# Shaping a nanobody against an ArsR family regulator

The surface covered by the nanobody, on a bacterial ArsR family transcriptional regulator, centred on a helix bearing an exposed proline among arginine and lysine side chains. More arginines on nearby strands and part of the N-terminal helix completed the site.

Target sequence: MADAQLDALGDANRRQILRLLADGGRSVQEISDALPISRPAVSRHLKLLRGAGLVVEERQGTRRIHRLHDRGVDAVRNYLSELWGEGRS

Starting nanobody (VHH): QLQLVESGGGLVQPGGSLRLSCEASGFTLSDNDNYWYRQAPGKQRELVAFISDDGDTIYADSVKGRFTISRDNAKNTVYLQMNSLRPEDTAIYYCVTYRVRGGYEYEYWGKGTPVTVSS

The predicted pose of the binder on its target:
């Protein structure tokens, strides 16, 4: 459901990672090089983002490339629509 | 029951070597990133070594060239080979894994294995 996605989005470093991935897929090293967080910390954030369904991992040869999940935020959108749905007052 | 159990700590003279072991039960270590942390009395806990699920390694600057992290997948065990030990390496060493289930992170820590480097 949306709870895990909402919790994952609550961290500033994870939001920075997501902004970086909006411009295209990245390896763990490429993310680590672009942000002021260590490679082990980036690896932890990425595993959590994948577990929440916000990020997917793709193998390209020997590299693991992380990308935004195409429909990753749908659970959050649906949750918000249930709470603040159109036509209610 | 998910556990991490460290062993191999002890008292050693400066310049000596120790090999720490961390055996996991209840989950597969190679599916996860694995960490060694240490904490000396009165100091904050610090990362010593990291091995990714892919086998990539990273070391704290203070231990580079002296310590080696490795993993034996058949034994579900992670190791820390510590060479050229110095008194400042004295600490309790912890094996750590973070697992993600259902979008949430769970921390698993061993109880720690003490290492004392002293003449």
């Amino acid at each position: 459901m949306a709870d895990a996605q909402l919790d994952a989005l609550g961290d500033a470093n994870r939001r920075q990672i997501l902004r970086l991935l909006a411009d295209g897929g990245r390896s763990v090293q490429e993310i680590s090089d672009a942000l002021p967080i260590s490679r082990p910390a980036v690896s932890r954030h990425l595993k959590l983002l994948r577990g929440a369904g916000l990020v997917v991992e793709e193998r390209q040869g020997t590299r693991r490339i992380h990308r935004l999940h195409d429909r990753g935020v749908d659970a959050v959108r649906n949750y918000l629509s249930e709470l603040w749905g159109e036509g209610r007052s | 029951q998910l556990q991490l159990v460290e062993s191999g700590g002890g008292l050693v003279q400066p310049g000596g070597s120790l090999r720490l072991s961390c055996e996991a039960s209840g989950f597969t270590l190679s599916d996860n990133d694995n960490y060694w942390y240490r904490q000396a009395p009165g100091k904050q806990r610090e990362l010593v070594a990291f091995i990714s699920d892919d086998g990539d390694t990273i070391y704290a600057d203070s231990v580079k060239g002296r310590f080696t992290i490795s993993r034996d997948n058949a034994k579900n065990t992670v190791y820390l080979q510590m060479n050229s030990l110095r008194p400042e390496d004295t600490a309790i060493y912890y094996c750590v894994t973070y697992r993600v289930r259902g979008g949430y992170e769970y921390e698993y820590w061993g109880k720690g294995t003490p290492v004392t480097v002293s003449s």

All structures and binding changes described here were computed, not measured. Residues are numbered sequentially along each chain, not by an antibody scheme. Each design was made from the best one so far, called the template.

## Design 1: D54Y

Binder D54, in CDR2, formed salt bridges with target R59 and R64. With D54Y in place, predicted binding fell. Tyrosine still lay against target R64, but both bridges vanished, as did one from binder D53 to R64. Lost charge pairing was the likely cause.

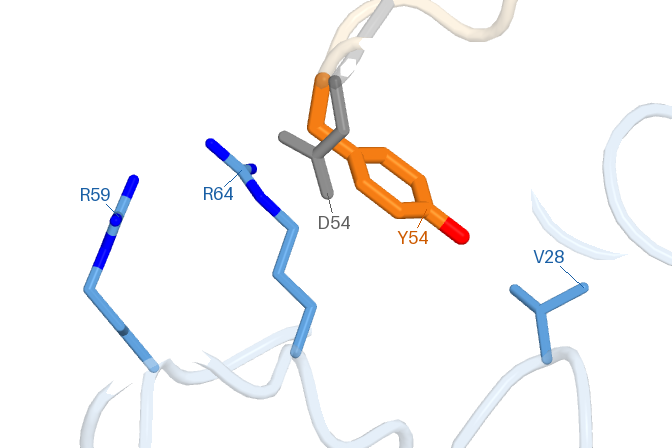
D54Y, with the old side chain gray, the new one orange, and target V28, R59 and R64 blue. Each close-up shows one of several predicted models, with close polar atoms joined by dashes; a bond that most other predictions lack is treated as absent in the text.

## Design 2: F50V

The mutation F50V removed a CDR2 ring that rested on target P40. The predicted outcome was a steep decline in binding. No reliable pose emerged, but valine was probably too short to cover the proline.

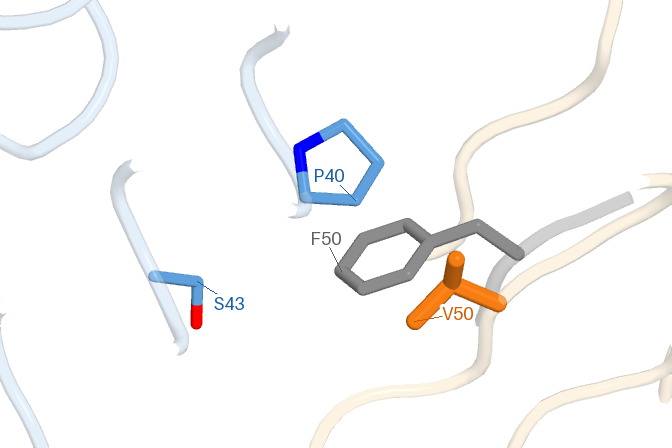
F50V beside target P40 and S43.

## Design 3: G103M/Y104N

In CDR3, G103 grazed target A4, L48, G51 and A52, while binder Y104 packed against and hydrogen-bonded to target A4 and D7. With G103M/Y104N in place, the modelled binder appeared to underperform the template. Its placement was uncertain, and the effects of adding bulk and removing a ring could not be separated.

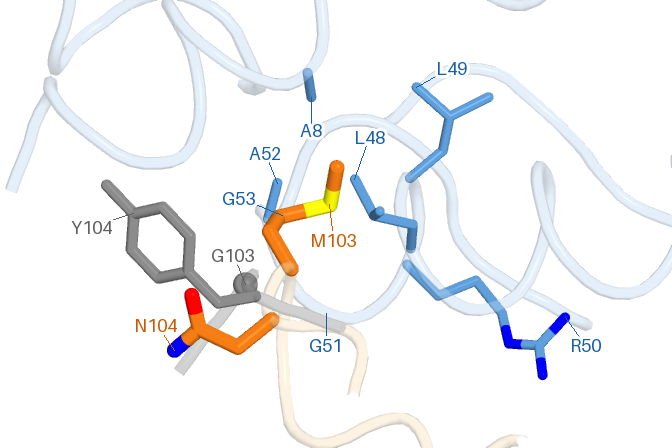
G103M/Y104N laid onto the template's pose, with target A8 and L48 through G53.

## Design 4: Y98E

Binder Y98, in CDR3, lay against target R44. The Y98E variant seemed, by prediction, to bind far less strongly than the template. It had no dependable pose. Although glutamate can pair with arginine, charge apparently could not replace the broad tyrosine ring.

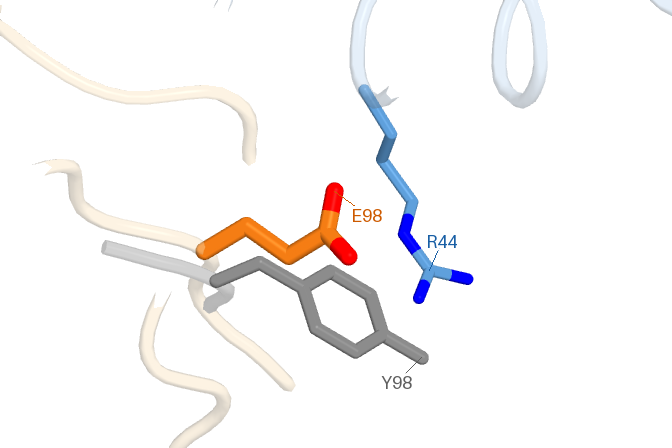
Y98E laid onto the template's pose, with target R44.

## Design 5: Y35M/D54E

Binder Y35, in CDR1, touched target R44, and binder D54 paired with target R59 and R64. Set against the template, Y35M/D54E was a much weaker predicted binder. The complex was too uncertain to interpret, and either the lost ring or the longer acid could have been responsible.

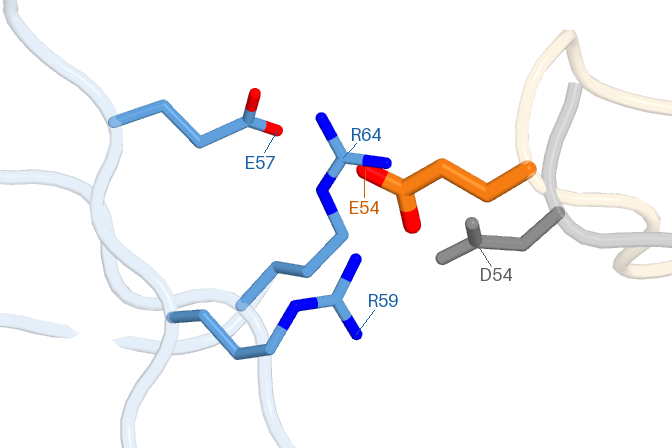
D54E near target E57, R59 and R64.

## Design 6: D33N/D54Q

In CDR1, D33 hydrogen-bonded to target S43 and touched K47, while binder D54 bridged to target R59 and R64. In the model, D33N/D54Q looked like a far worse binder than the template, and it found no convincing pose. Removing two negative charges plausibly reduced attraction to this basic surface.

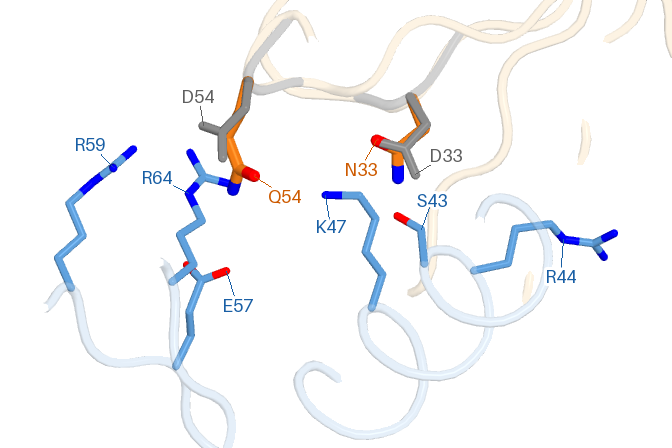
D33N/D54Q laid onto the template's pose, with target S43, K47, R59 and R64.

## Design 7: I58V

Binder I58, in CDR2, sat against target R39 and P40. With I58V in place, predicted binding rose sharply. Valine kept both contacts, while the backbone of binder T57 gained a hydrogen bond to target R39, binder Y98 gained one to target R44, and binder F50 reached target S43. Binder Y104 let go of target D7. The altered shape may have let neighbouring residues settle more favorably. This design became the template.

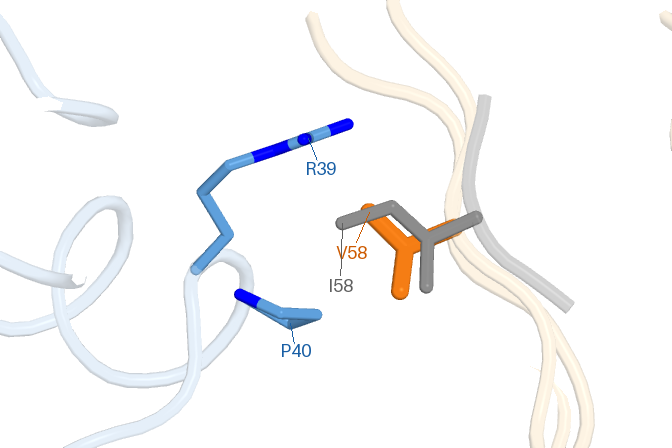
I58V against target R39 and P40.

## Design 8: D54Y

The mutation D54Y was now made alongside V58, where the aspartate bridged only to target R64. The predicted outcome was essentially no change in binding. Tyrosine traded that bridge for packing on R64, and binder Y35 stopped packing against target P40. With fewer salt bridges to lose than in design 1, the exchange may have been more even. It was not carried forward.

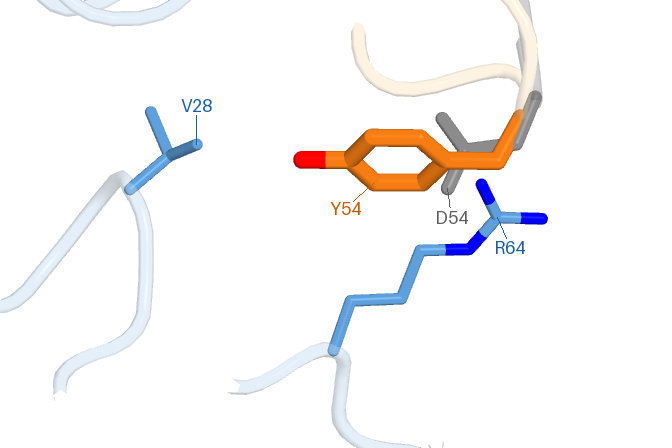
D54Y near target V28 and R64.

## Design 9: F50H

Binder F50 now covered target P40 and S43. With F50H in place, the modelled binder appeared to fall far short of the template, and its position was unresolved. Histidine is aromatic but smaller and more polar, which suggested that a ring alone was insufficient.

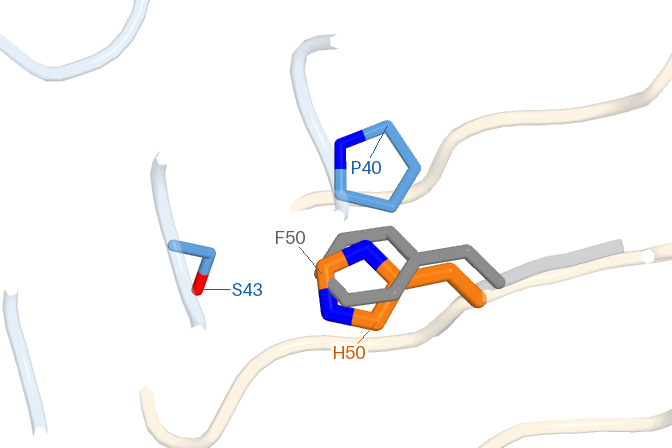
F50H beside target P40 and S43.

## Design 10: F50I

Isoleucine next replaced the same ring over target P40 and S43. The F50I variant seemed to bind much less strongly than the template in the prediction. Again no trustworthy pose emerged. Together, the three substitutions implied a need for a large, flat, nonpolar face.

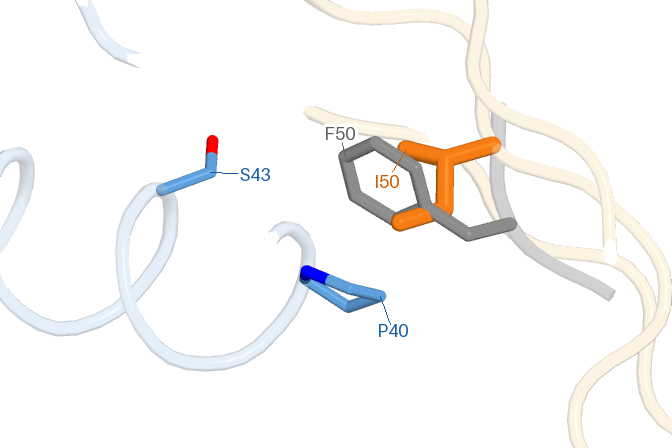
F50I beside target P40 and S43.

## Design 11: E105D

Binder E105, in CDR3, lay along target R44 and formed a salt bridge with it. Compared with the template, E105D was a weaker predicted binder. Aspartate kept the bridge and touched target L48, and binder Y104 gained hydrogen bonds to target D3 and D7. However, binder Y35 lost target P40, and binder T57 lost target R39. The shorter acid may have shifted the nanobody at the expense of these central contacts.

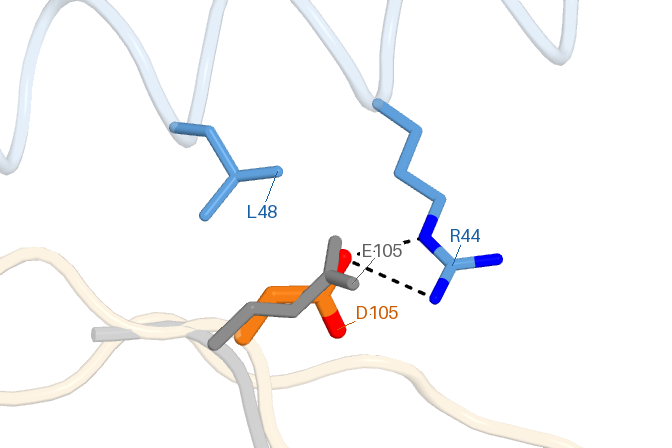
E105D with target R44 and L48.

## Design 12: Y98H

Binder Y98 both packed against and hydrogen-bonded to target R44. The Y98H variant looked far worse than the template in computed binding. Histidine retained the packing without the hydrogen bond. Binder Y35 and L47 lost target P40, although binder Y104 gained a bond to target D7. As with glutamate, the replacement probably lacked tyrosine's reach and surface.

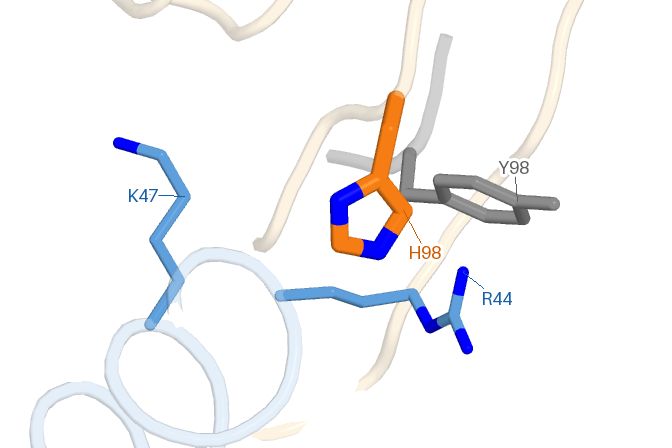
Y98H with target R44 and K47.

## Design 13: Y104T/E105G

Binder Y104 contacted target D3 and A4, and binder E105 paired with target R44. With Y104T/E105G in place, predicted binding fell steeply. No pose was reliable. Losing a ring and a charge together presumably loosened CDR3, though their separate costs were unknown.

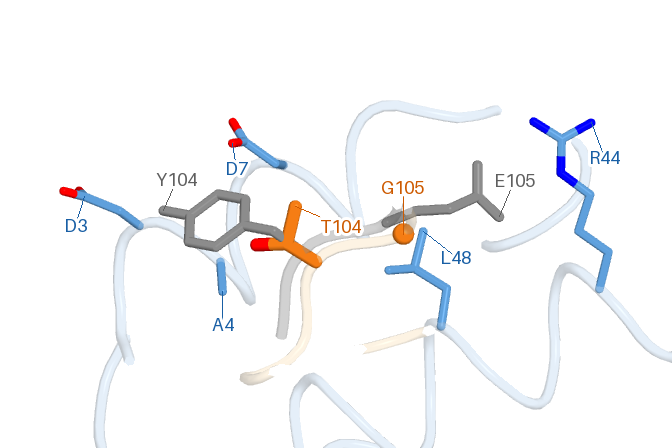
Y104T/E105G laid onto the template's pose, with target D3, A4, D7, R44 and L48.

## Design 14: D33N/T57S

The mutations D33N/T57S altered an aspartate that contacted target S43 and K47, and a threonine whose backbone bonded to target R39. The predicted outcome was a large decline in binding. The nanobody adopted a different pose, with N33 just brushing target R50 and binder S57 making no steady contact. Neither mutation could be blamed alone.

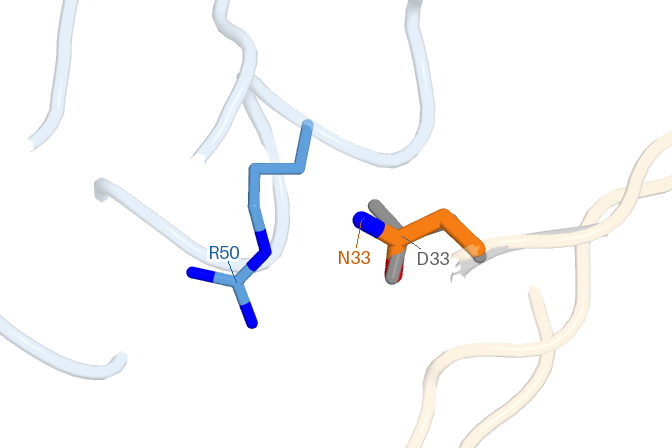
D33N near target R50, with the template laid onto the new pose.

## Design 15: D31N/F50V

Binder D31, in CDR1, only skimmed target K47, whereas binder F50 covered target P40 and S43. With D31N/F50V in place, the modelled binder appeared to trail the template badly and could not be placed with confidence. Given design 2, F50V might have sufficed to cause this, leaving the effect of D31N unknown.

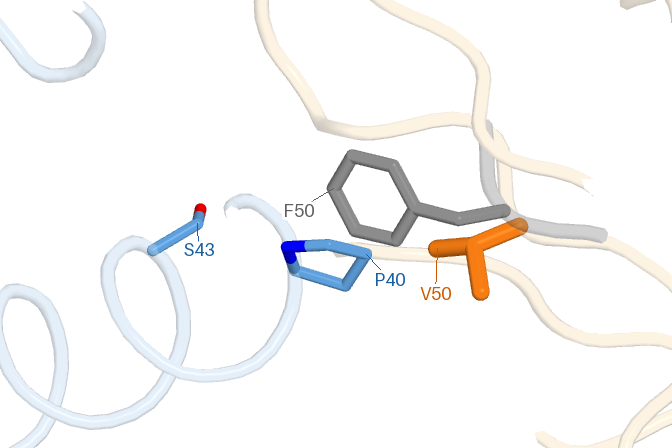
F50V with target P40 and S43.

## Design 16: D33G

Binder D33 offered a hydrogen bond to target S43 and packing against K47. In the prediction, D33G looked like a worse binder than the template. The pose changed, and glycine made no lasting contact, suggesting that the aspartate had helped orient the nanobody.

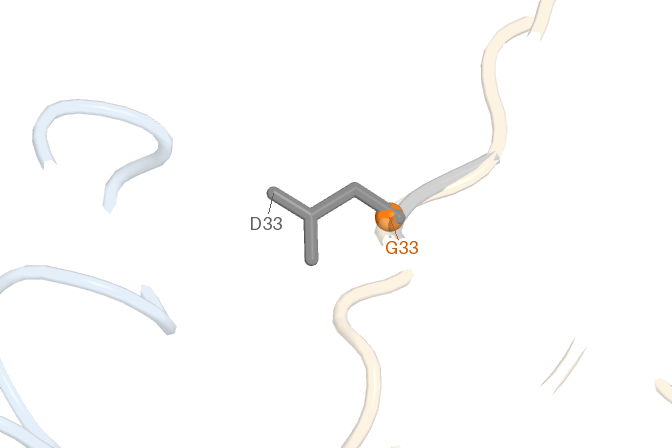
D33G, with the template laid onto the new pose and no target residue near enough to draw.

## Design 17: D53E/V58W

In CDR2, D53 formed salt bridges with target K47 and R64, and binder V58 touched target R39 and P40. Set against the template, D53E/V58W was a stronger predicted binder. Glutamate scarcely reached target K47, but tryptophan spread across target S38, R39 and P40. Binder N32 gained a hydrogen bond to target K47 as binder D33 lost contact with that lysine. Broader packing may have outweighed the lost bridges, although neither mutation was tested alone. Both entered the template.

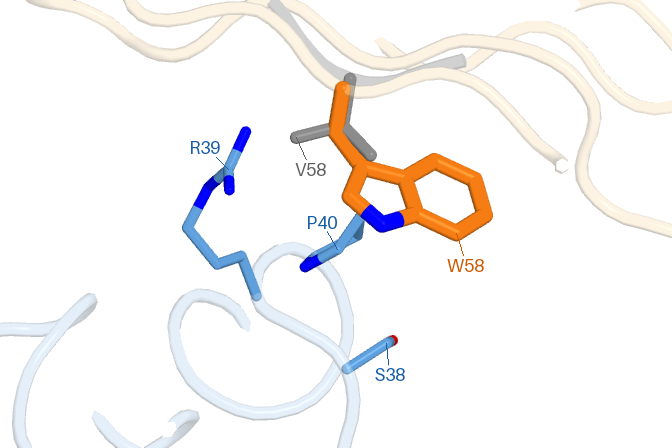
V58W against target S38, R39 and P40.

## Design 18: D33T

Binder D33 still hydrogen-bonded to target S43. The D33T variant looked like a far worse binder than the template in the model, with no credible pose. Threonine can also form hydrogen bonds, so aspartate's charge or geometry probably mattered, consistent with the glycine result.

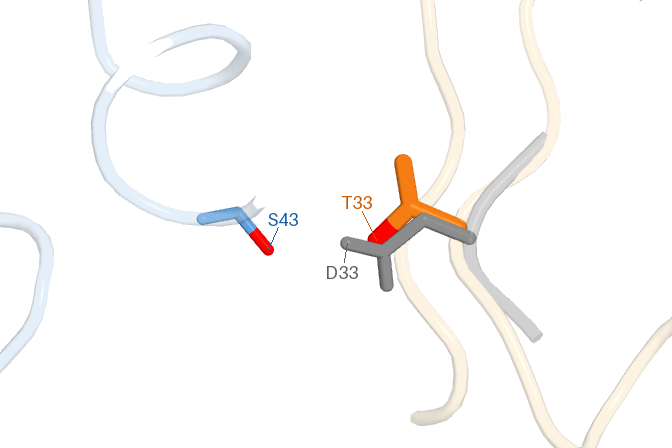
D33T laid onto the template's pose, with target S43.

## Design 19: W58D

Binder W58 spanned target S38, R39 and P40. With W58D in place, predicted binding dropped sharply. Aspartate touched only target P40 and made no salt bridge to R39. The position seemed to need nonpolar packing, which isoleucine, valine and tryptophan had all supplied.

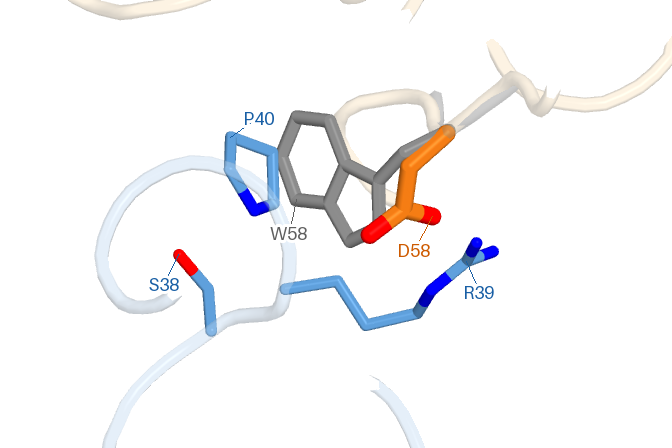
W58D with target S38, R39 and P40.

## What the target wants from a binder

Design 17 was the best overall, differing from the start by D53E/I58W. Its predicted binding was far better than that of the starting nanobody, and its interface was modelled with moderate confidence.

Final sequence: QLQLVESGGGLVQPGGSLRLSCEASGFTLSDNDNYWYRQAPGKQRELVAFISEDGDTWYADSVKGRFTISRDNAKNTVYLQMNSLRPEDTAIYYCVTYRVRGGYEYEYWGKGTPVTVSS

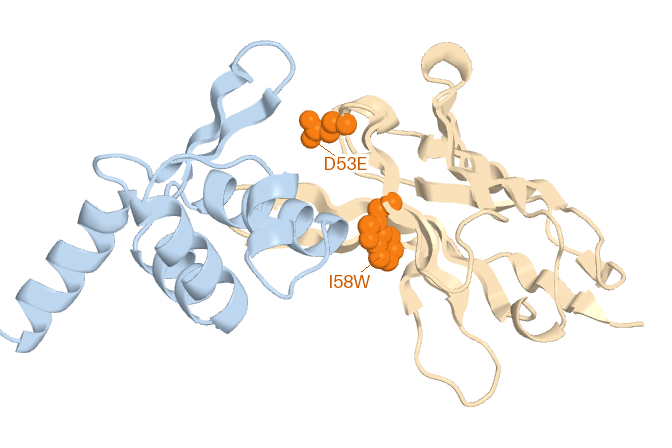
The final complex, with the target pale blue, the binder pale orange, and side chains that differ from the start as orange spheres.

The predictions favored nonpolar cover for target P40, supplied by binder Y35, L47, F50 and W58. Position 50 called for phenylalanine over valine, isoleucine or histidine. At position 58, valine improved on isoleucine, and tryptophan did better still in company with E53, so size alone was no guide.

Around that core, they favored well-placed polar partners: binder D33 for target S43, and binder Y98 and E105 for target R44. Binder D56 and E107 also paired with target arginines but were never varied, and the value of binder D54 depended on the template.

The changes to avoid, by these predictions, were shrinking the binder's rings at 50 and 98, replacing D33, and shortening E105. Although the target surface was basic, putting an acid in place of a packing residue at binder position 58 or 98 greatly weakened predicted binding.